The target was bacterial 7,8-dihydroneopterin aldolase.

Target sequence: MDKILLNNMCFYGYHGVLPEETKLGQKFFIDMEIFLDLEAAGRTDDIAKSISYAEVFEIVKEVTQGEPYQLIEALAHGIAKRVLSTYNSIDSVLVRVKKPEAPVPGSYDYFGVEIVRRQNG

Starting antibody Fv: VH: EVTLKESGPALVKPTQTLTLTCTFSGFSLATSKGEYGWIRQPPGKALEWLANIGFLNTKKYNPSLKNRLTISKDTSKNQVVLTMTNMDPVDTATYYCARIENFQKFVWGQGTMVTVSS VL: DIQMTQSPSSLSASVGDRVTITCLASEDLLNWLAWYQQKPGKAPKLLIYAARKLQSGVPSRFSGSGSGTDYTLTISSLQPEDFATYYCQQSLYLPFTFGGGTKVEIK

All structures and binding outcomes described here were computed rather than measured.

The first round made HC K60→V in CDR-H2, where the lysine lay against target T86 (HC and LC mark the binder's heavy and light chains, with every chain numbered sequentially). As a result, a large amount of predicted affinity was gained, and the variant became the current lead. The valine touched target T86, Y87 and N88, while the HC Y61 backbone hydrogen-bonded to N88. A short, nonpolar side chain probably nestled against the end of this helix better than a long, charged one.

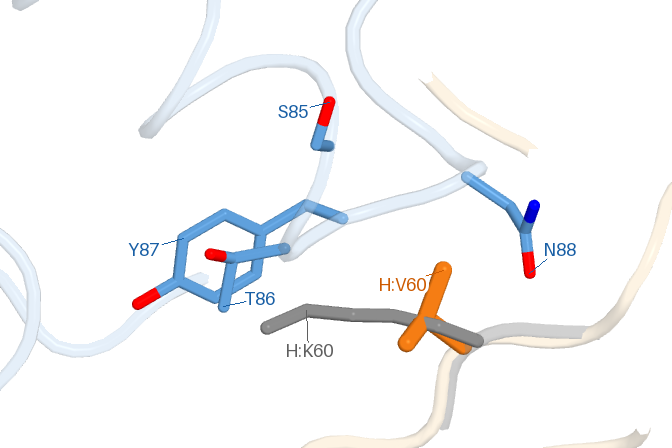
HC K60→V near target S85 to N88 in the new pose, with the old side chain gray, the new one orange and target residues blue. Only one of the repeated predictions is pictured each time, with dashes for its possible hydrogen bonds; some don't hold up in repeat predictions, and the text doesn't count them.

The second round tested HC L56→A, shortening a CDR-H2 side chain that rested on target S52. The variant showed a large loss in predicted affinity and could not be placed reliably on the target. Alanine presumably lacked the reach to maintain the leucine's contact.

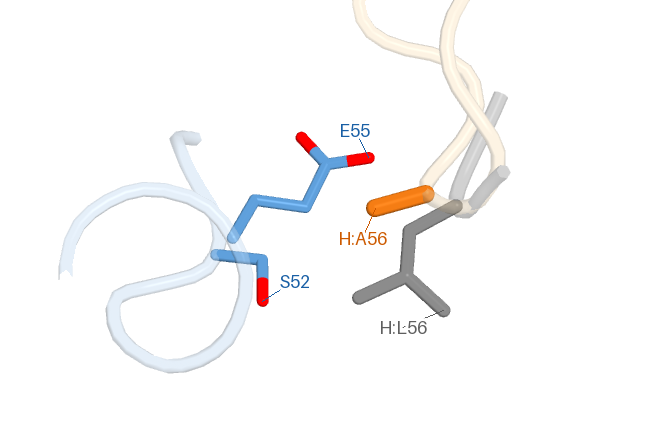
HC L56→A, overlaid on the earlier pose beside target S52 and E55.

Next came LC L92→H in CDR-L3. The leucine lay against target K81 and R82, and its backbone hydrogen-bonded to S85. In the prediction, the mutation seemed to hurt binding severely. The binder adopted a different pose, with the histidine residue hydrogen-bonding to target K81, S85 and the Q119 backbone. These bonds apparently did not replace nonpolar packing along the stems of K81 and R82.

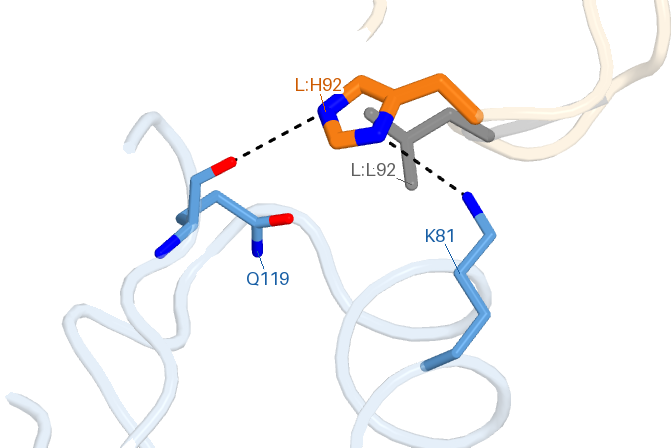
LC L92→H in the new pose, with target K81 and Q119.

In the fourth round, HC Q104→N shortened a CDR-H3 residue that only grazed target E62. Introducing it lowered predicted affinity sharply and left the pose uncertain. So slight a contact did not explain so large a loss.

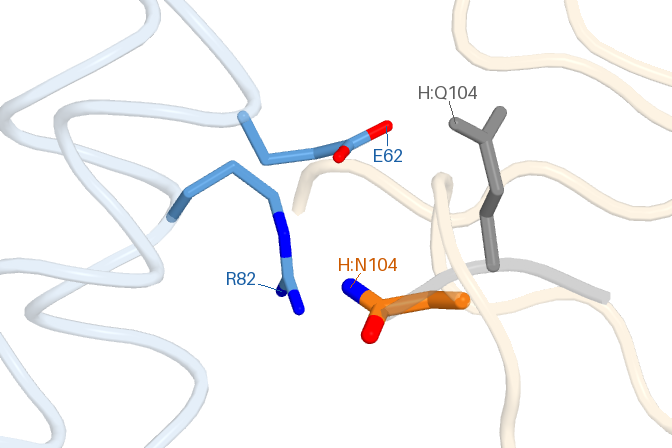
HC Q104→N, overlaid on the earlier pose near target E62 and R82.

HC F55→P then replaced a CDR-H2 ring that leaned on target E55. It yielded a binder expected to grip far less firmly than the current lead, with no dependable pose. Proline removed the aromatic surface and may also have distorted the loop backbone.

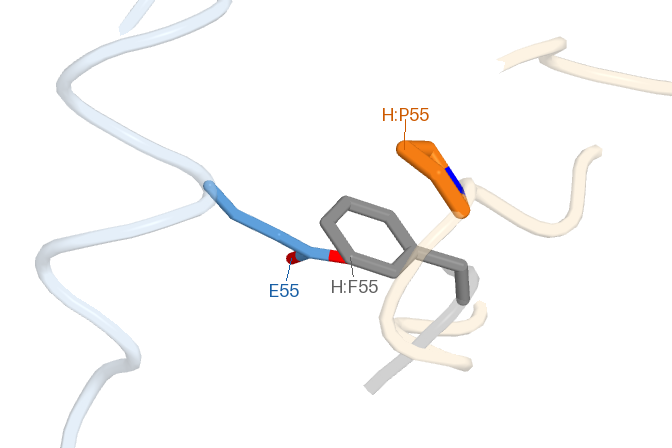
HC F55→P beside target E55.

The sixth round paired HC F55→Y, again opposite target E55, with LC Y93→H in CDR-L3, where the tyrosine hydrogen-bonded to target H77 and contacted K81. Were the binder to take on both, the predicted result would be a large loss of binding. No reliable pose emerged, and although both mutations kept an aromatic ring, their effects could not be separated.

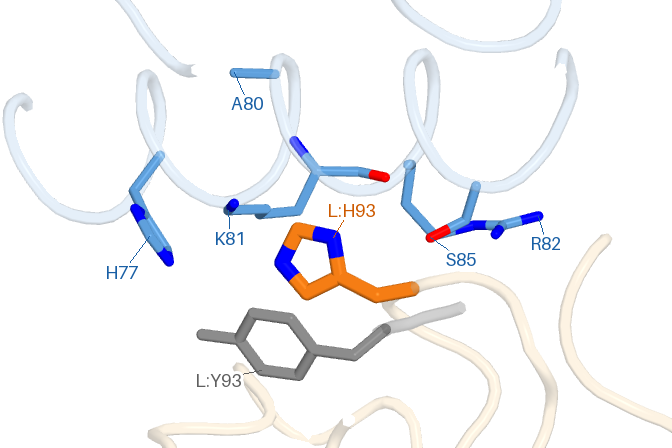
LC Y93→H, overlaid on the earlier pose near target H77, K81 and S85.

The seventh round tried LC L92→K at the leucine that lay along target K81 and R82. As a result, predicted affinity was lost. The pose shifted, and the lysine kept the backbone bond to target S85 while hydrogen-bonding to N120. As with histidine, a polar replacement seemed to sacrifice useful packing, here also adding positive charge near a basic patch.

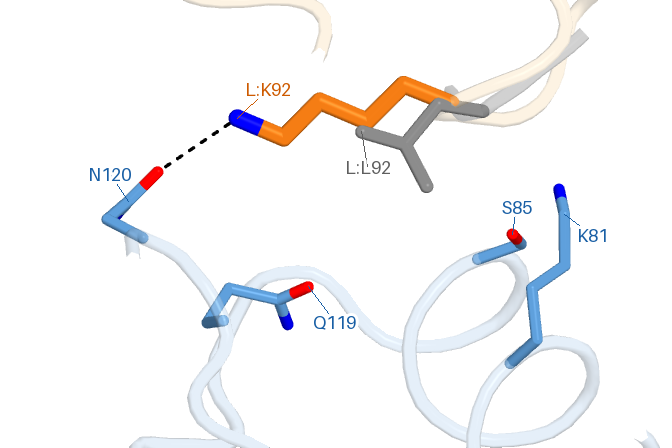
LC L92→K in the new pose, with target K81, S85, Q119 and N120.

LC L30→W enlarged a CDR-L1 residue that touched target Y69, A74 and H77 and made a backbone hydrogen bond to Y69. Assessed against the target, the variant showed a large loss in computed affinity. Its placement was uncertain, possibly because the indole was too bulky for the space between the target's loop and helix.

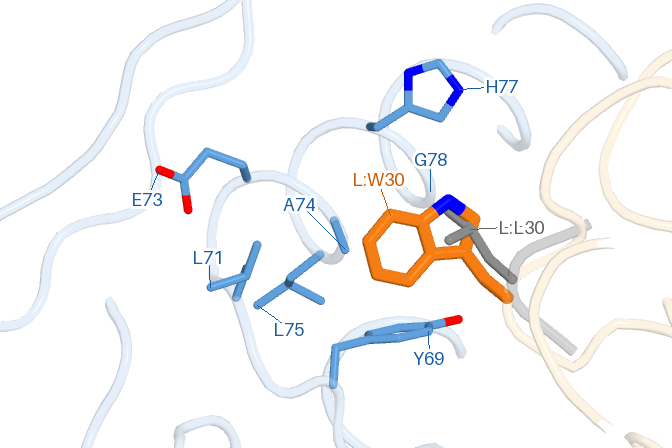
LC L30→W, overlaid on the earlier pose among target Y69, A74 and H77.

The ninth round made HC G54→L in CDR-H2, where the glycine scarcely reached target E55. The mutation seemed to help predicted binding and joined HC V60 in the current lead. The leucine spanned target E55 and T86, probably filling a gap. Salt bridges also appeared from HC K33 to target E58 and from HC E35 to target R82, although the backbone hydrogen bonds of HC Y61 and LC L30 were lost.

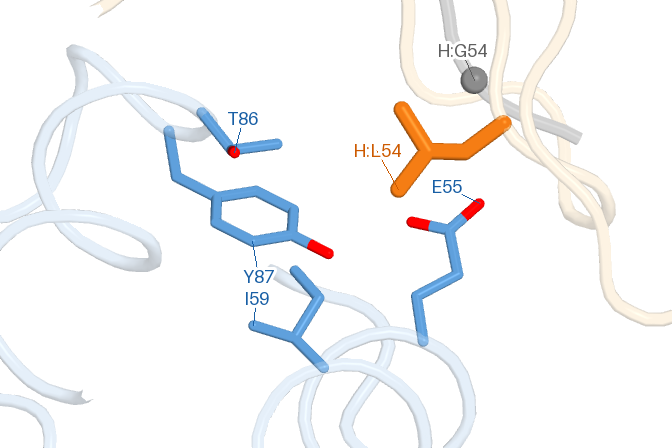
HC G54→L among target E55, I59, T86 and Y87.

The tenth round combined HC N102→R in CDR-H3 with LC L92→W. The asparagine hydrogen-bonded to target E62, while the leucine touched K81 and bonded through its backbone to S85. Introducing the pair lowered predicted affinity. The arginine bonded instead to target Q65, and the tryptophan covered G78, K81 and R82. The HC E35 salt bridge and the contact of HC L54 with target T86 disappeared, suggesting that the added bulk unsettled the interface, though neither mutation could be blamed alone.

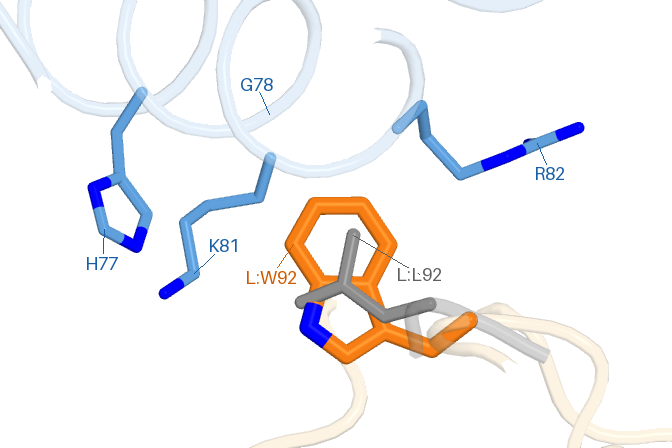
LC L92→W against target H77, G78, K81 and R82.

LC Y93→N next removed a ring that rested on target K81. It yielded a binder expected to grip about as firmly as the current lead, and was not retained. The asparagine only brushed target K81 and S85, implying that the ring contributed little in this setting.

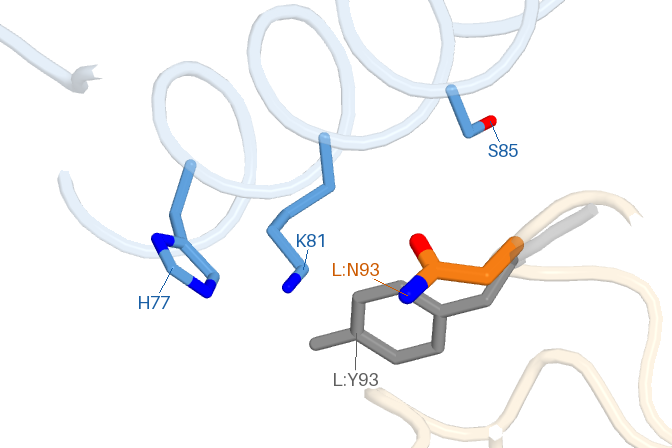
LC Y93→N near target H77, K81 and S85.

The twelfth round made HC T58→Y and HC V60→Y in CDR-H2. The threonine hydrogen-bonded to target E55 through both side chain and backbone and touched Y87, while the valine met T86. Were the binder to adopt both, a loss of binding would be expected. HC Y58 lay on target T86 and Y87, and HC Y60 touched T86 and hydrogen-bonded to R82. The forfeited bonds to E55, together with the lost contact between HC L56 and target S52, may have outweighed these additions.

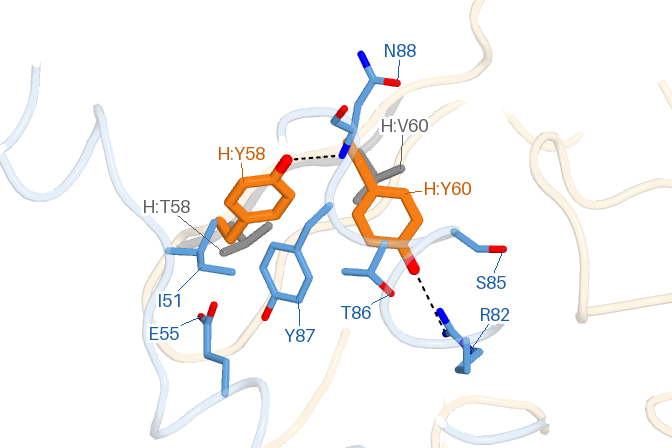
HC T58→Y and HC V60→Y near target E55, R82, T86 and Y87.

LC L30→Y and LC L94→W then replaced leucines touching target H77 and S85, respectively. As a result, modelled affinity was lost. The tyrosine settled on target Y69, and the tryptophan stayed on S85, adding a backbone hydrogen bond. Elsewhere, target R82 lost its salt bridge to HC E35 and its packing with LC W32, a plausible cost of accommodating the two rings together.

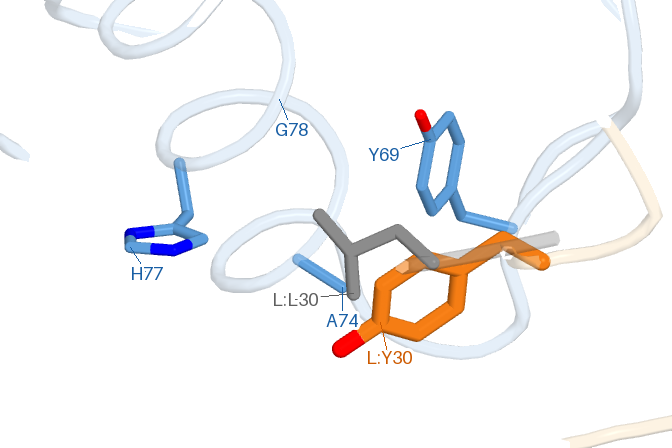
LC L30→Y among target Y69, A74, H77 and G78.

The fourteenth round tested HC F103→R in CDR-H3. The phenylalanine contacted target E58, I59 and E62, and its backbone hydrogen-bonded to R82. This variant showed a loss in predicted affinity. The new arginine sat against target R82, and the hydrogen bond from HC N102 to target E62 vanished. Repulsion between like charges probably outweighed any attraction to the nearby glutamates.

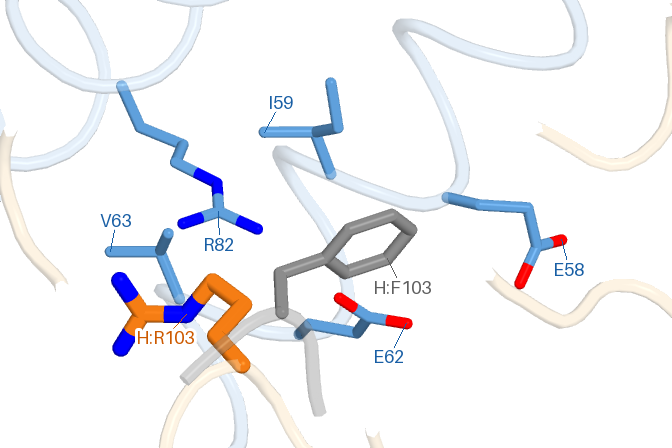
HC F103→R among target E58, I59, E62 and R82.

HC N102→G removed the amide that hydrogen-bonded to target E62. The mutation seemed not to matter for predicted binding, and the current lead stood. The glycine hardly reached E62, while LC L92 gained a contact with target G78 and LC L94 a backbone bond to S85. Either the original bond was worth little or these gains offset it.

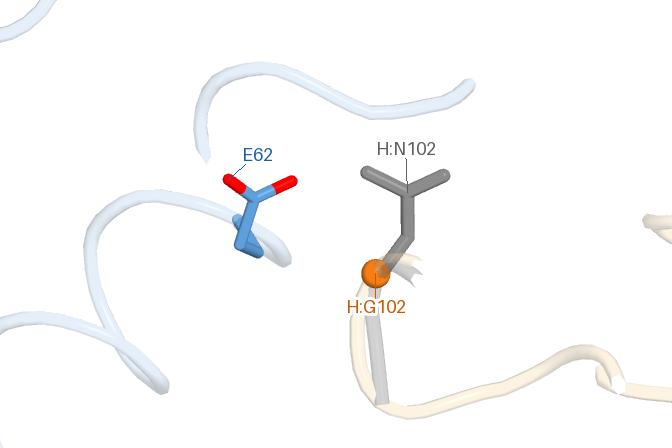
HC N102→G beside target E62.

The sixteenth round combined HC F103→L with LC L94→Y. The phenylalanine lay across target E58, I59 and E62, and the CDR-L3 leucine touched only S85. The pair yielded a binder predicted to grip more firmly, which became the current lead. HC L103 contacted target I59, E62 and R82 and kept the backbone bond to R82. LC Y94 spread over target R82, S85 and T86, with a backbone bond to S85. Closer packing around R82 without added charge may explain the gain, although neither mutation was tested alone.

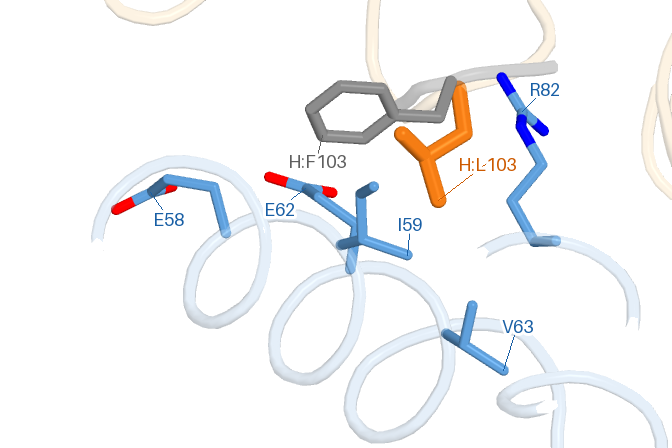
HC F103→L among target E58, I59, E62 and R82.

The highest-ranked design thus carried HC G54→L, HC K60→V, HC F103→L and LC L94→Y. It had a confidently modelled interface and was predicted to bind far better than the starting antibody.

Final sequence: VH: EVTLKESGPALVKPTQTLTLTCTFSGFSLATSKGEYGWIRQPPGKALEWLANILFLNTKVYNPSLKNRLTISKDTSKNQVVLTMTNMDPVDTATYYCARIENLQKFVWGQGTMVTVSS VL: DIQMTQSPSSLSASVGDRVTITCLASEDLLNWLAWYQQKPGKAPKLLIYAARKLQSGVPSRFSGSGSGTDYTLTISSLQPEDFATYYCQQSLYYPFTFGGGTKVEIK

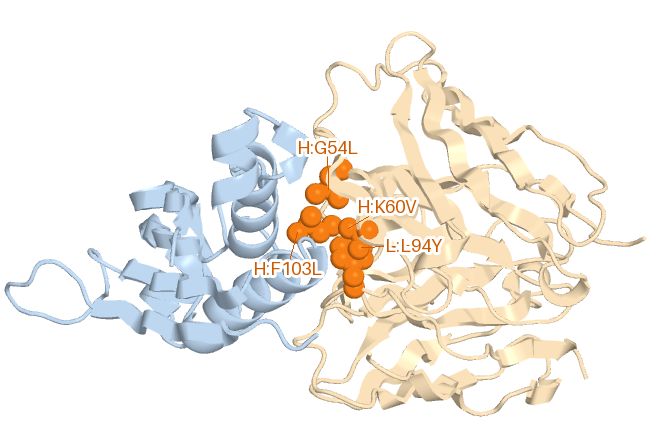
The final complex, with the target pale blue, the binder pale orange and side chains that differ from the start as orange spheres.

Overall, the predictions favored aliphatic side chains at HC 54 and HC 60, against target T86. Around target S52 and E55, they favored keeping HC L56, the ring of HC F55 and probably the hydrogen-bonding HC T58. Target R82 was best served by the opposite charge of HC E35 and by uncharged packing, supplied jointly by HC L103 and LC Y94 alongside LC F96. Salt bridges from HC K33 to target E58 and from LC K53 to target E67 also supported the interface, as did LC W32 at target V63 and Y69.

Leucine remained preferred at LC 30 and LC 92, whereas LC Y93 and HC N102 each tolerated a smaller residue. The predictions disfavored positive charge near target K81 and R82, polar residues at LC 92, tryptophan at LC 30, proline at HC 55 and shortening of HC L56 or, for reasons the contacts left unclear, HC Q104.